The target was a nitroreductase from the Terrabacteria group: MSNLHERNDVDVTNRDTYDLENKAAFKKQMDMLNPPVIQEFRASDGKIGGQFTGHDILLLHTIGAKSQQPRINPVGYVPYGDAILIIASKGGAPTNPDWYYNILAHPEVELEVGTERFKAHARITEGEERDRLFAIFTNKEPGMGEYQTHTTRLLPVIVLTRI

The starting binder was a nanobody, numbered sequentially along its chain: EVQLLESGGGEVQPGGSLRLSCAASGFTFSGYSMHWYRQAPGKQREWVSTILSSGSTYYAESVKGRFTISRDNAKNTLYLQMSSLRAEDTAVYYCARLDYIIPFRPVWGQGTLVTVKP

A model of the two together, with the target as the first chain:
């Protein structure tokens, strides 16, 4: 399951987080920022330019844990053999992104990777496995290591396997 | 090294205006979305506005219609034009380079204080 720390541990001292304790404001922000990225993802066969150049991005399709409505989130990933690693980083925020809880409720997800669309099983890792995979991810994406330093929450590492 | 330096804060009366600047260095500024955040005393840092590398702009509801974000890519500078200022706009304002999608290192400036007083 998720490796949760006390969410209040860093709130008074963490200058590097978004205002993510206001869920309605964060949702509005994501509703405005994600669609242009999704549109470019699809128009470019998954090869988004600009600040995303050189980064691997997938579209993660989940079912809202409470709403039961489909959700789509662009998420950075790292290939790992036949599997894919993603991290529920939320930019180093003290709380997990909503899609993490969607995966807990409905671990069979759908992915768009490049031009392919397929079902995958999401497995949340813990303990030494989580730490090893986090290191693999940060070797390719060093900024993720920085995100971990801004929160006491242990950022969940998820393995996505095609089914 | 990526650096961001805010300026332009100060004291202003309610209804007044200020223009904040953020000088960026150490990265290809024109290729990145840039953000303004603010932190009032005793409160969490909150999102104010975003400008994408494409030039598209987005605003928190509390500032929409009063604040305008812009950028000058030739000068590597981000701006926030604030008007119709209210007491609740009093905060330290931070510019930032960060993203939720890709895990590049977040960078914050040191902040500039805006105080709205009668």
């Amino acid at each position: 399951m998720s490796n949760l720390h006390e969410r209040n541990d860093v709130d008074v001292t963490n200058r590097d987080t978004y205002d993510l304790e206001n869920k309605a404001a964060f949702k509005k922000q994501m509703d405005m920022l994600n669609p242009p990225v999704i549109q470019e993802f699809r128009a470019s066969d998954g090869k988004i330019g600009g600040q995303f150049t050189g980064h691997d991005i997938l579209l993660l399709h989940t079912i809202g844990a409470k709403s039961q409505q489909p959700r789509i989130n662009p998420v950075g990933y790292v290939p790992y053999g036949d599997a894919i690693l993603i991290i529920a980083s939320k930019g180093g925020a003290p709380t997990n992104p909503d899609w993490y809880y969607n995966i807990l409720a409905h671990p069979e997800v759908e992915l768009e990777v490049g031009t392919e669309r397929f079902k995958a099983h999401a497995r949340i890792t813990e303990g030494e496995e989580r730490d090893r995979l986090f290191a693999i991810f940060t070797n390719k994406e060093p900024g993720m290591g920085e995100y971990q330093t801004h929160t006491t929450r242990l950022l969940p590492v998820i393995v996505l396997t095609r089914i | 090294e990526v650096q961001l330096l805010e300026s332009g804060g100060g004291e202003v009366q309610p209804g007044g205006s200020l223009r904040l600047s953020c000088a960026a260095s150490g990265f290809t500024f024109s290729g990145y979305s840039m953000h303004w955040y603010r932190q009032a005393p005793g409160k969490q840092r909150e999102w104010v506005s975003t400008i994408l590398s494409s030039g598209s702009t987005y605003y928190a509801e509390s500032v929409k219609g009063r604040f305008t974000i812009s950028r000058d890519n030739a000068k590597n500078t981000l701006y926030l034009q604030m008007s119709s200022l209210r007491a609740e706009d009093t905060a330290v304002y931070y510019c930032a380079r960060l993203d939720y999608i890709i895990p590049f290192r977040p960078v914050w400036g040191q902040g500039t204080l805006v105080t709205v007083k009668p």

All structures and outcomes here came from computational prediction, and none was measured in an assay.

The first mutant was S33N/I101F. The binder's S33, in CDR1, hydrogen-bonded to target Q51, while I101, in CDR3, nestled among target V37, F52, I57, P74 and V75 and paired its backbone with G76. Binding was predicted to be much weaker than that of the starting design, which stayed as the current lead. No reliable bound structure emerged. A phenyl ring may have been too bulky for the isoleucine's pocket, but S33N could also have contributed.

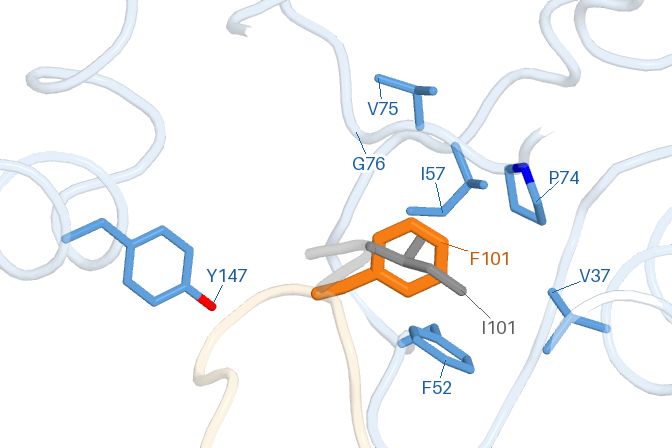
I101F beside target V37, F52, I57 and P74, with the old side chain gray, the new one orange and target residues blue. These views use one predicted model apiece and draw its polar contacts as dashes; the text counts only contacts that most of the models share.

L98D changed a CDR3 leucine that rested against target Y18. This replacement greatly weakened predicted binding and was dropped. The binder could not be placed with confidence, but a plausible cost was putting a charge, which prefers water, where a nonpolar side chain had met an aromatic ring.

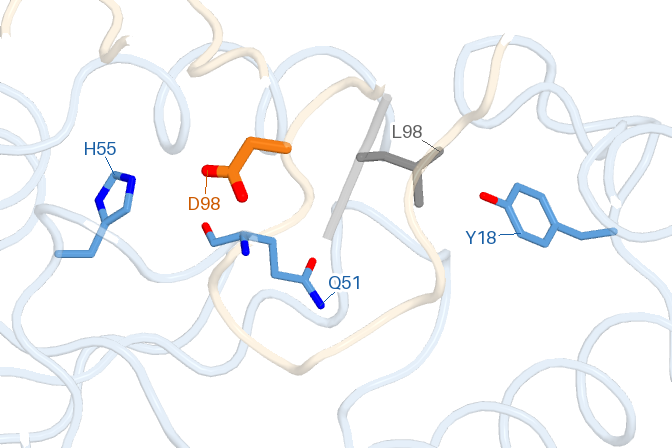
L98D with target Y18, Q51 and H55.

G31D gave a side chain to a CDR1 glycine whose backbone hydrogen-bonded to that of target Q51. The mutant was predicted to bind far more tightly and became the current lead. D31 kept the backbone bond and added contact with target G50, though the binder's R45 lost its bond to target D19 and its P106 left target Y147. The added contact may have helped, or replacing a flexible glycine may have steadied the loop.

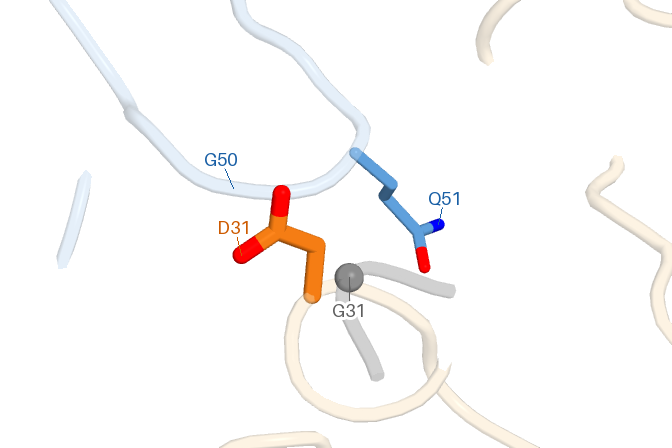
G31D with target G50 and Q51.

I102F/F104P altered two CDR3 residues: I102 lay against target F52, H55 and I57, and F104 against target Q51. Bearing these replacements, the binder was expected to bind much less strongly, and neither was kept. Its placement was too uncertain to read contacts from. Phenylalanine might have crowded the site, or proline might have distorted the loop.

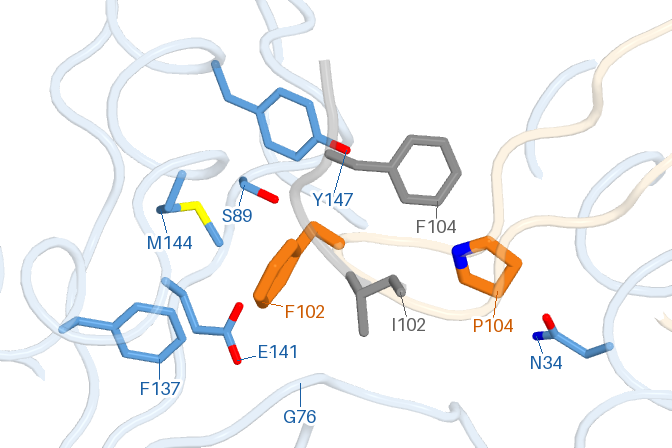
I102F/F104P with target N34, F137, E141, M144 and Y147.

I102T/R105A changed the same isoleucine along with CDR3's R105, which leaned on target E146. Introduced into the current lead, the pair was a large setback for predicted binding and was discarded. There was no dependable model of the complex. The smaller, polar threonine probably suited target F52 and I57 poorly, though losing the long, positive arginine beside a glutamate could also have mattered.

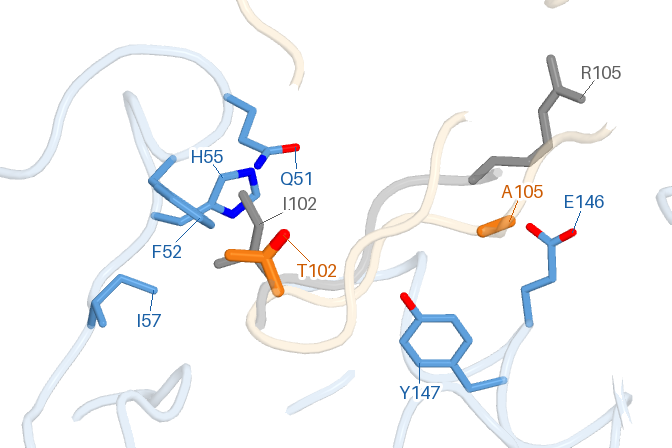
I102T/R105A with target F52, H55, I57 and E146.

Y59D/I101Y replaced a CDR2 tyrosine that only grazed target M32, and the isoleucine in the pocket around target V37 and F52. Predicted binding dropped sharply, so the current lead stood. The binder shifted, and its Y58 lost target L33, while D59 remained peripheral. Y101 kept the backbone bond to target G76, reached M30 and hydrogen-bonded to N34, but gave up I57 and V75. The new bonds may not have compensated for a poorer fit, although Y59D was not tested separately.

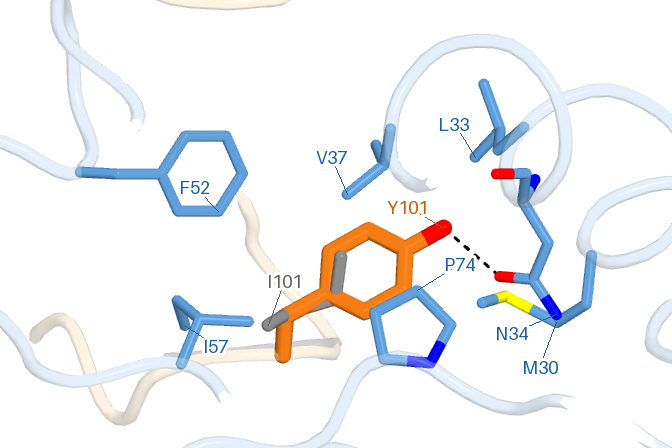
I101Y with target M30, N34, V37, F52, I57 and P74.

D31P/Y100L replaced the aspartate beside target G50 and Q51, and a CDR3 tyrosine resting on the target's helical F26 and M30. The prediction was for weakened binding relative to the current lead, and the pair was set aside. P31 preserved the aspartate's contacts, L100 preserved the tyrosine's, and both L100 and L98 picked up target Y18. These contacts did not explain the decline.

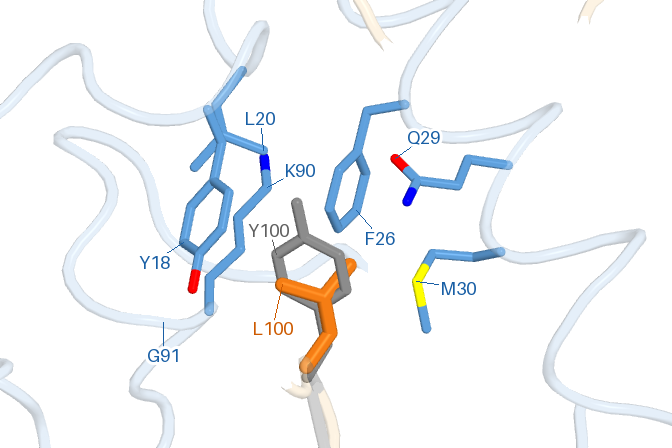
Y100L with target Y18, F26 and M30.

P103D replaced a CDR3 proline tucked against target E141, G143, M144 and Y147. It severely weakened modelled binding and was not retained. D103 hydrogen-bonded to Y147, but the proline's packing was gone and the binder moved. Its F104 reached target K90 and G91, and its Y100 reached target L33, while its W47 lost target Q29 and its T50 and Y58 lost L33. Proline probably supplied both shape and rigidity, and a negative charge near E141 may have added repulsion.

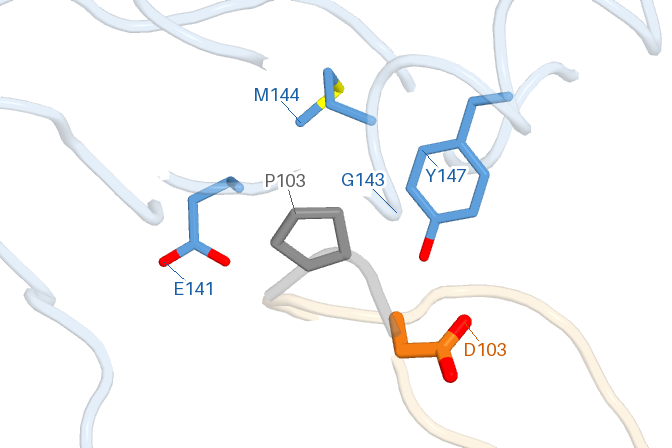
P103D with target E141, G143, M144 and Y147.

D31G/P103N restored glycine beside target G50 and Q51 and put a neutral amide in place of that same proline. The mutant was predicted to be far looser than the current lead and went no further. No trustworthy binding arrangement was found. Glycine had already ranked well below aspartate at position 31, so the asparagine's share was unclear, though the result was consistent with a need for proline.

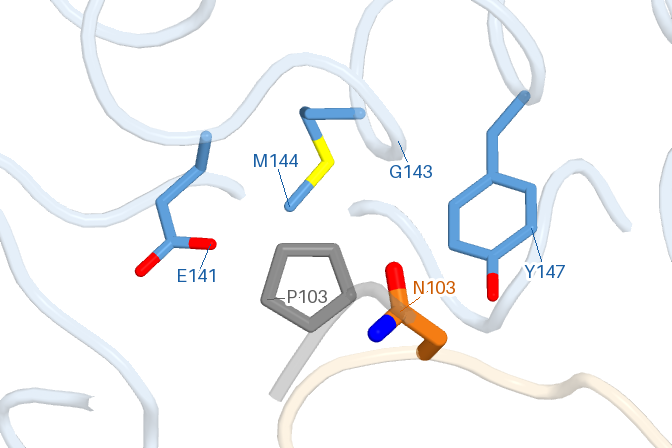
P103N with target E141, G143, M144 and Y147.

Y58F/Y100I changed two tyrosines facing the target's helical surface: CDR2's Y58 on M32, L33 and P36, and CDR3's Y100 on F26 and M30. With these replacements, the binder was computed to bind much less strongly, and both tyrosines stayed. In the shifted complex, F58 only brushed M32 and P36, and I100 held no consistent contact. The binder's P103 also lost target G143, while its W108 gained target Y18. Isoleucine, which branches near the backbone, may have fitted the helix poorly, but the missing hydroxyl at position 58 could not be excluded.

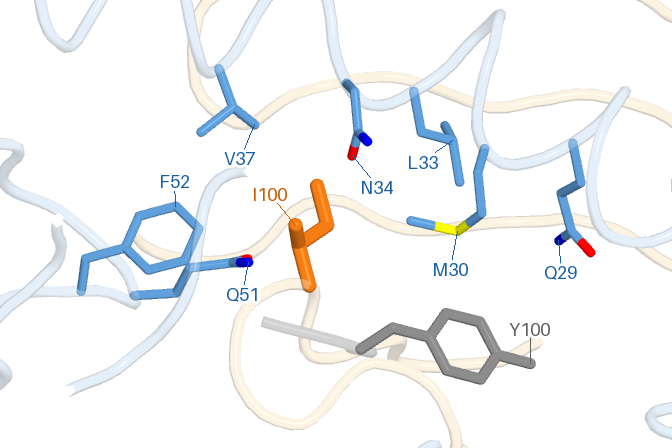
Y100I with target Q29, M30, L33 and N34.

S33D/F104L changed two neighbours of target Q51: S33 made a backbone hydrogen bond to it, and F104 lay against it. Together, the replacements were an improvement for predicted binding, and this mutant became the current lead. D33 kept the backbone bond and added another hydrogen bond and packing with Q51. L104 made a backbone hydrogen bond to target Y147, while the binder's D31 lost target G50. A fuller grip on Q51 was a plausible cause, though either replacement could have been responsible.

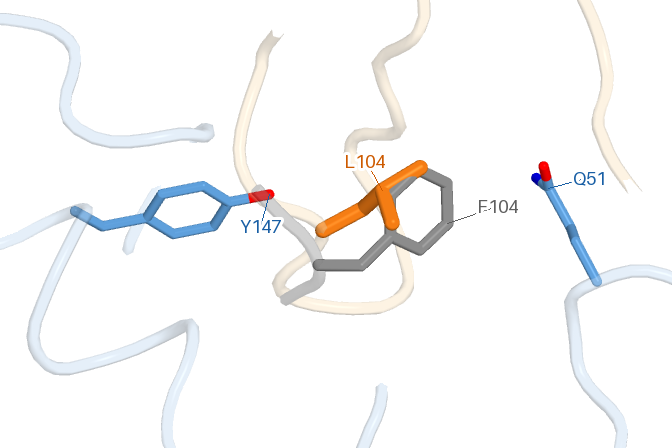
F104L with target Q51 and Y147.

I102K replaced the isoleucine that now touched target F52 and H55 and bonded through its backbone to Y147. Computed binding fell steeply, and isoleucine was retained. The new contacts could not be established. This single replacement suggested that the largely nonpolar patch could not readily accommodate a long, charged side chain.

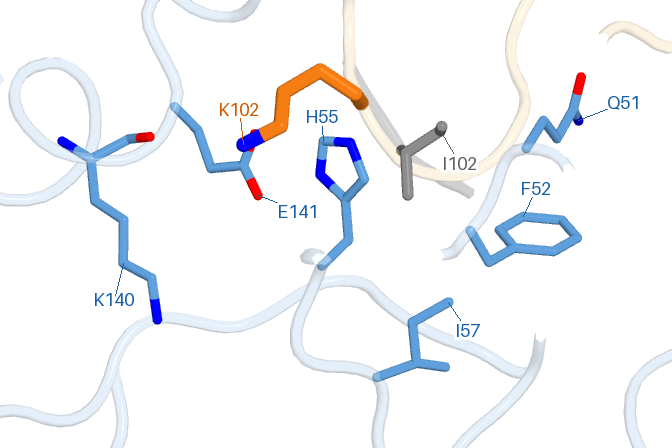
I102K laid onto the earlier design's pose, with target F52, H55, I57, K140 and E141.

Y59N/I101K changed the tyrosine skimming target M32 and the isoleucine enclosed by target V37, F52, I57, P74 and V75. The predicted verdict was much weaker binding, leaving the current lead in place. Again the bound arrangement was uncertain. Burying lysine's charge in a hydrophobic pocket seemed the likelier cost, although the two replacements were not separated.

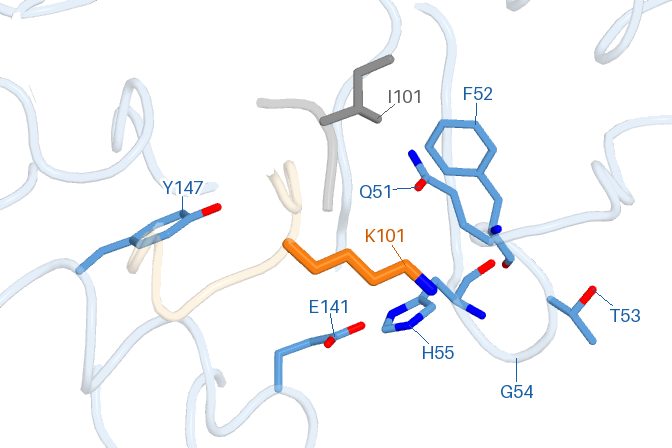
I101K laid onto the earlier design's pose, with target Q51, F52, H55, E141 and Y147.

D33Y/D99H replaced two aspartates that hydrogen-bonded to target Q51. D99, in CDR3, also touched target F52 and made a backbone bond to Y147. The pair weakened predicted binding and was not adopted. Both rings lay against Q51 and F52, and the backbone bonds survived, but both side-chain bonds to Q51 disappeared. The binder's L52 gained target P36, and its Y58 traded P36 for M32. Bulky rings may have suited the surroundings of Q51 less well than small polar groups.

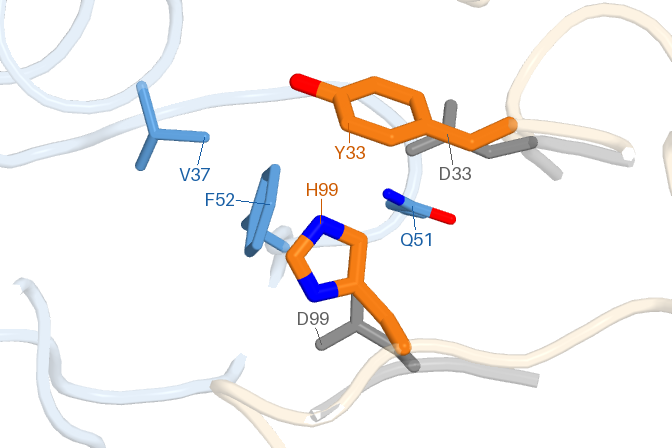
D33Y/D99H with target V37, Q51 and F52.

P106V replaced a proline late in CDR3 that now rested on target Y18. The mutant was expected to bind far more loosely than the current lead, so proline stayed. V106 still touched Y18, but the binder shifted, with its L52 meeting target P36 and its Y58 moving from P36 to M32. Because the local contact survived, the loss probably reflected proline's role in shaping the loop.

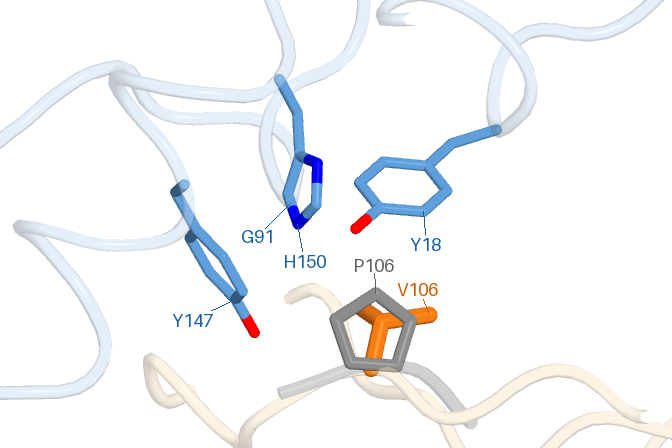
P106V with target Y18, G91, Y147 and H150.

D31N/D99S removed two negative charges. D31 paired its backbone with target Q51, and D99 contacted target Q51, F52 and Y147. Bearing these replacements, the binder was predicted to bind more strongly and became the current lead. N31 and S99 kept their backbone bonds to Q51 and Y147, respectively, but S99 gave up the aspartate's other contacts. The contacts therefore did not account for the gain. Neutral side chains may have been easier to withdraw from water, but neither replacement was tested alone.

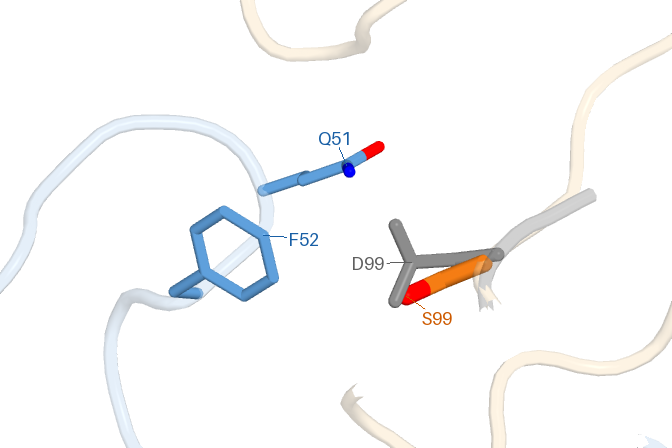
D99S with target Q51 and F52.

The best design overall carried G31N/S33D/D99S/F104L relative to the start. It had a confidently modelled interface and was predicted to bind far better than the starting nanobody.

Its sequence was: EVQLLESGGGEVQPGGSLRLSCAASGFTFSNYDMHWYRQAPGKQREWVSTILSSGSTYYAESVKGRFTISRDNAKNTLYLQMSSLRAEDTAVYYCARLSYIIPLRPVWGQGTLVTVKP

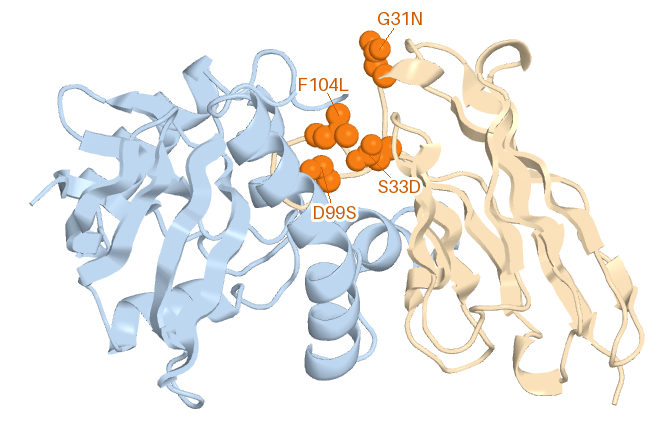
The whole final complex, with the target pale blue, the binder pale orange and the side chains of G31N/S33D/D99S/F104L as orange spheres.

Against this target, the predictions favored a hydrophobic CDR3 core with a well-defined shape. The binder's I101 filled the pocket of target V37, F52, I57 and P74 while bonding to the G76 backbone, and its I102 covered target F52, H55 and I57. Proline was preferred at binder position 103, against target E141, G143, M144 and Y147, and at position 106. Leucine fared far better than aspartate at position 98. The binder's aromatic W47, Y58 and Y100 covered the target's helical surface from F26 to P36, and its R105 lay against target E146.

Around target Q51 and Y147, the predictions favored preserved backbone hydrogen bonds and modest side chains: asparagine or aspartate at binder position 31, aspartate at 33, serine at 99 and leucine at 104. Apart from aspartate at 31, these preferences rested on paired replacements. The predictions disfavored charge at positions 98, 102 and 103, glycine at 31 and the loss of either proline. With less certainty about individual causes, they also disfavored aromatic rings at 33, 99, 101 and 102, lysine at 101, threonine at 102, proline at 104 and aliphatic substitutes for Y100.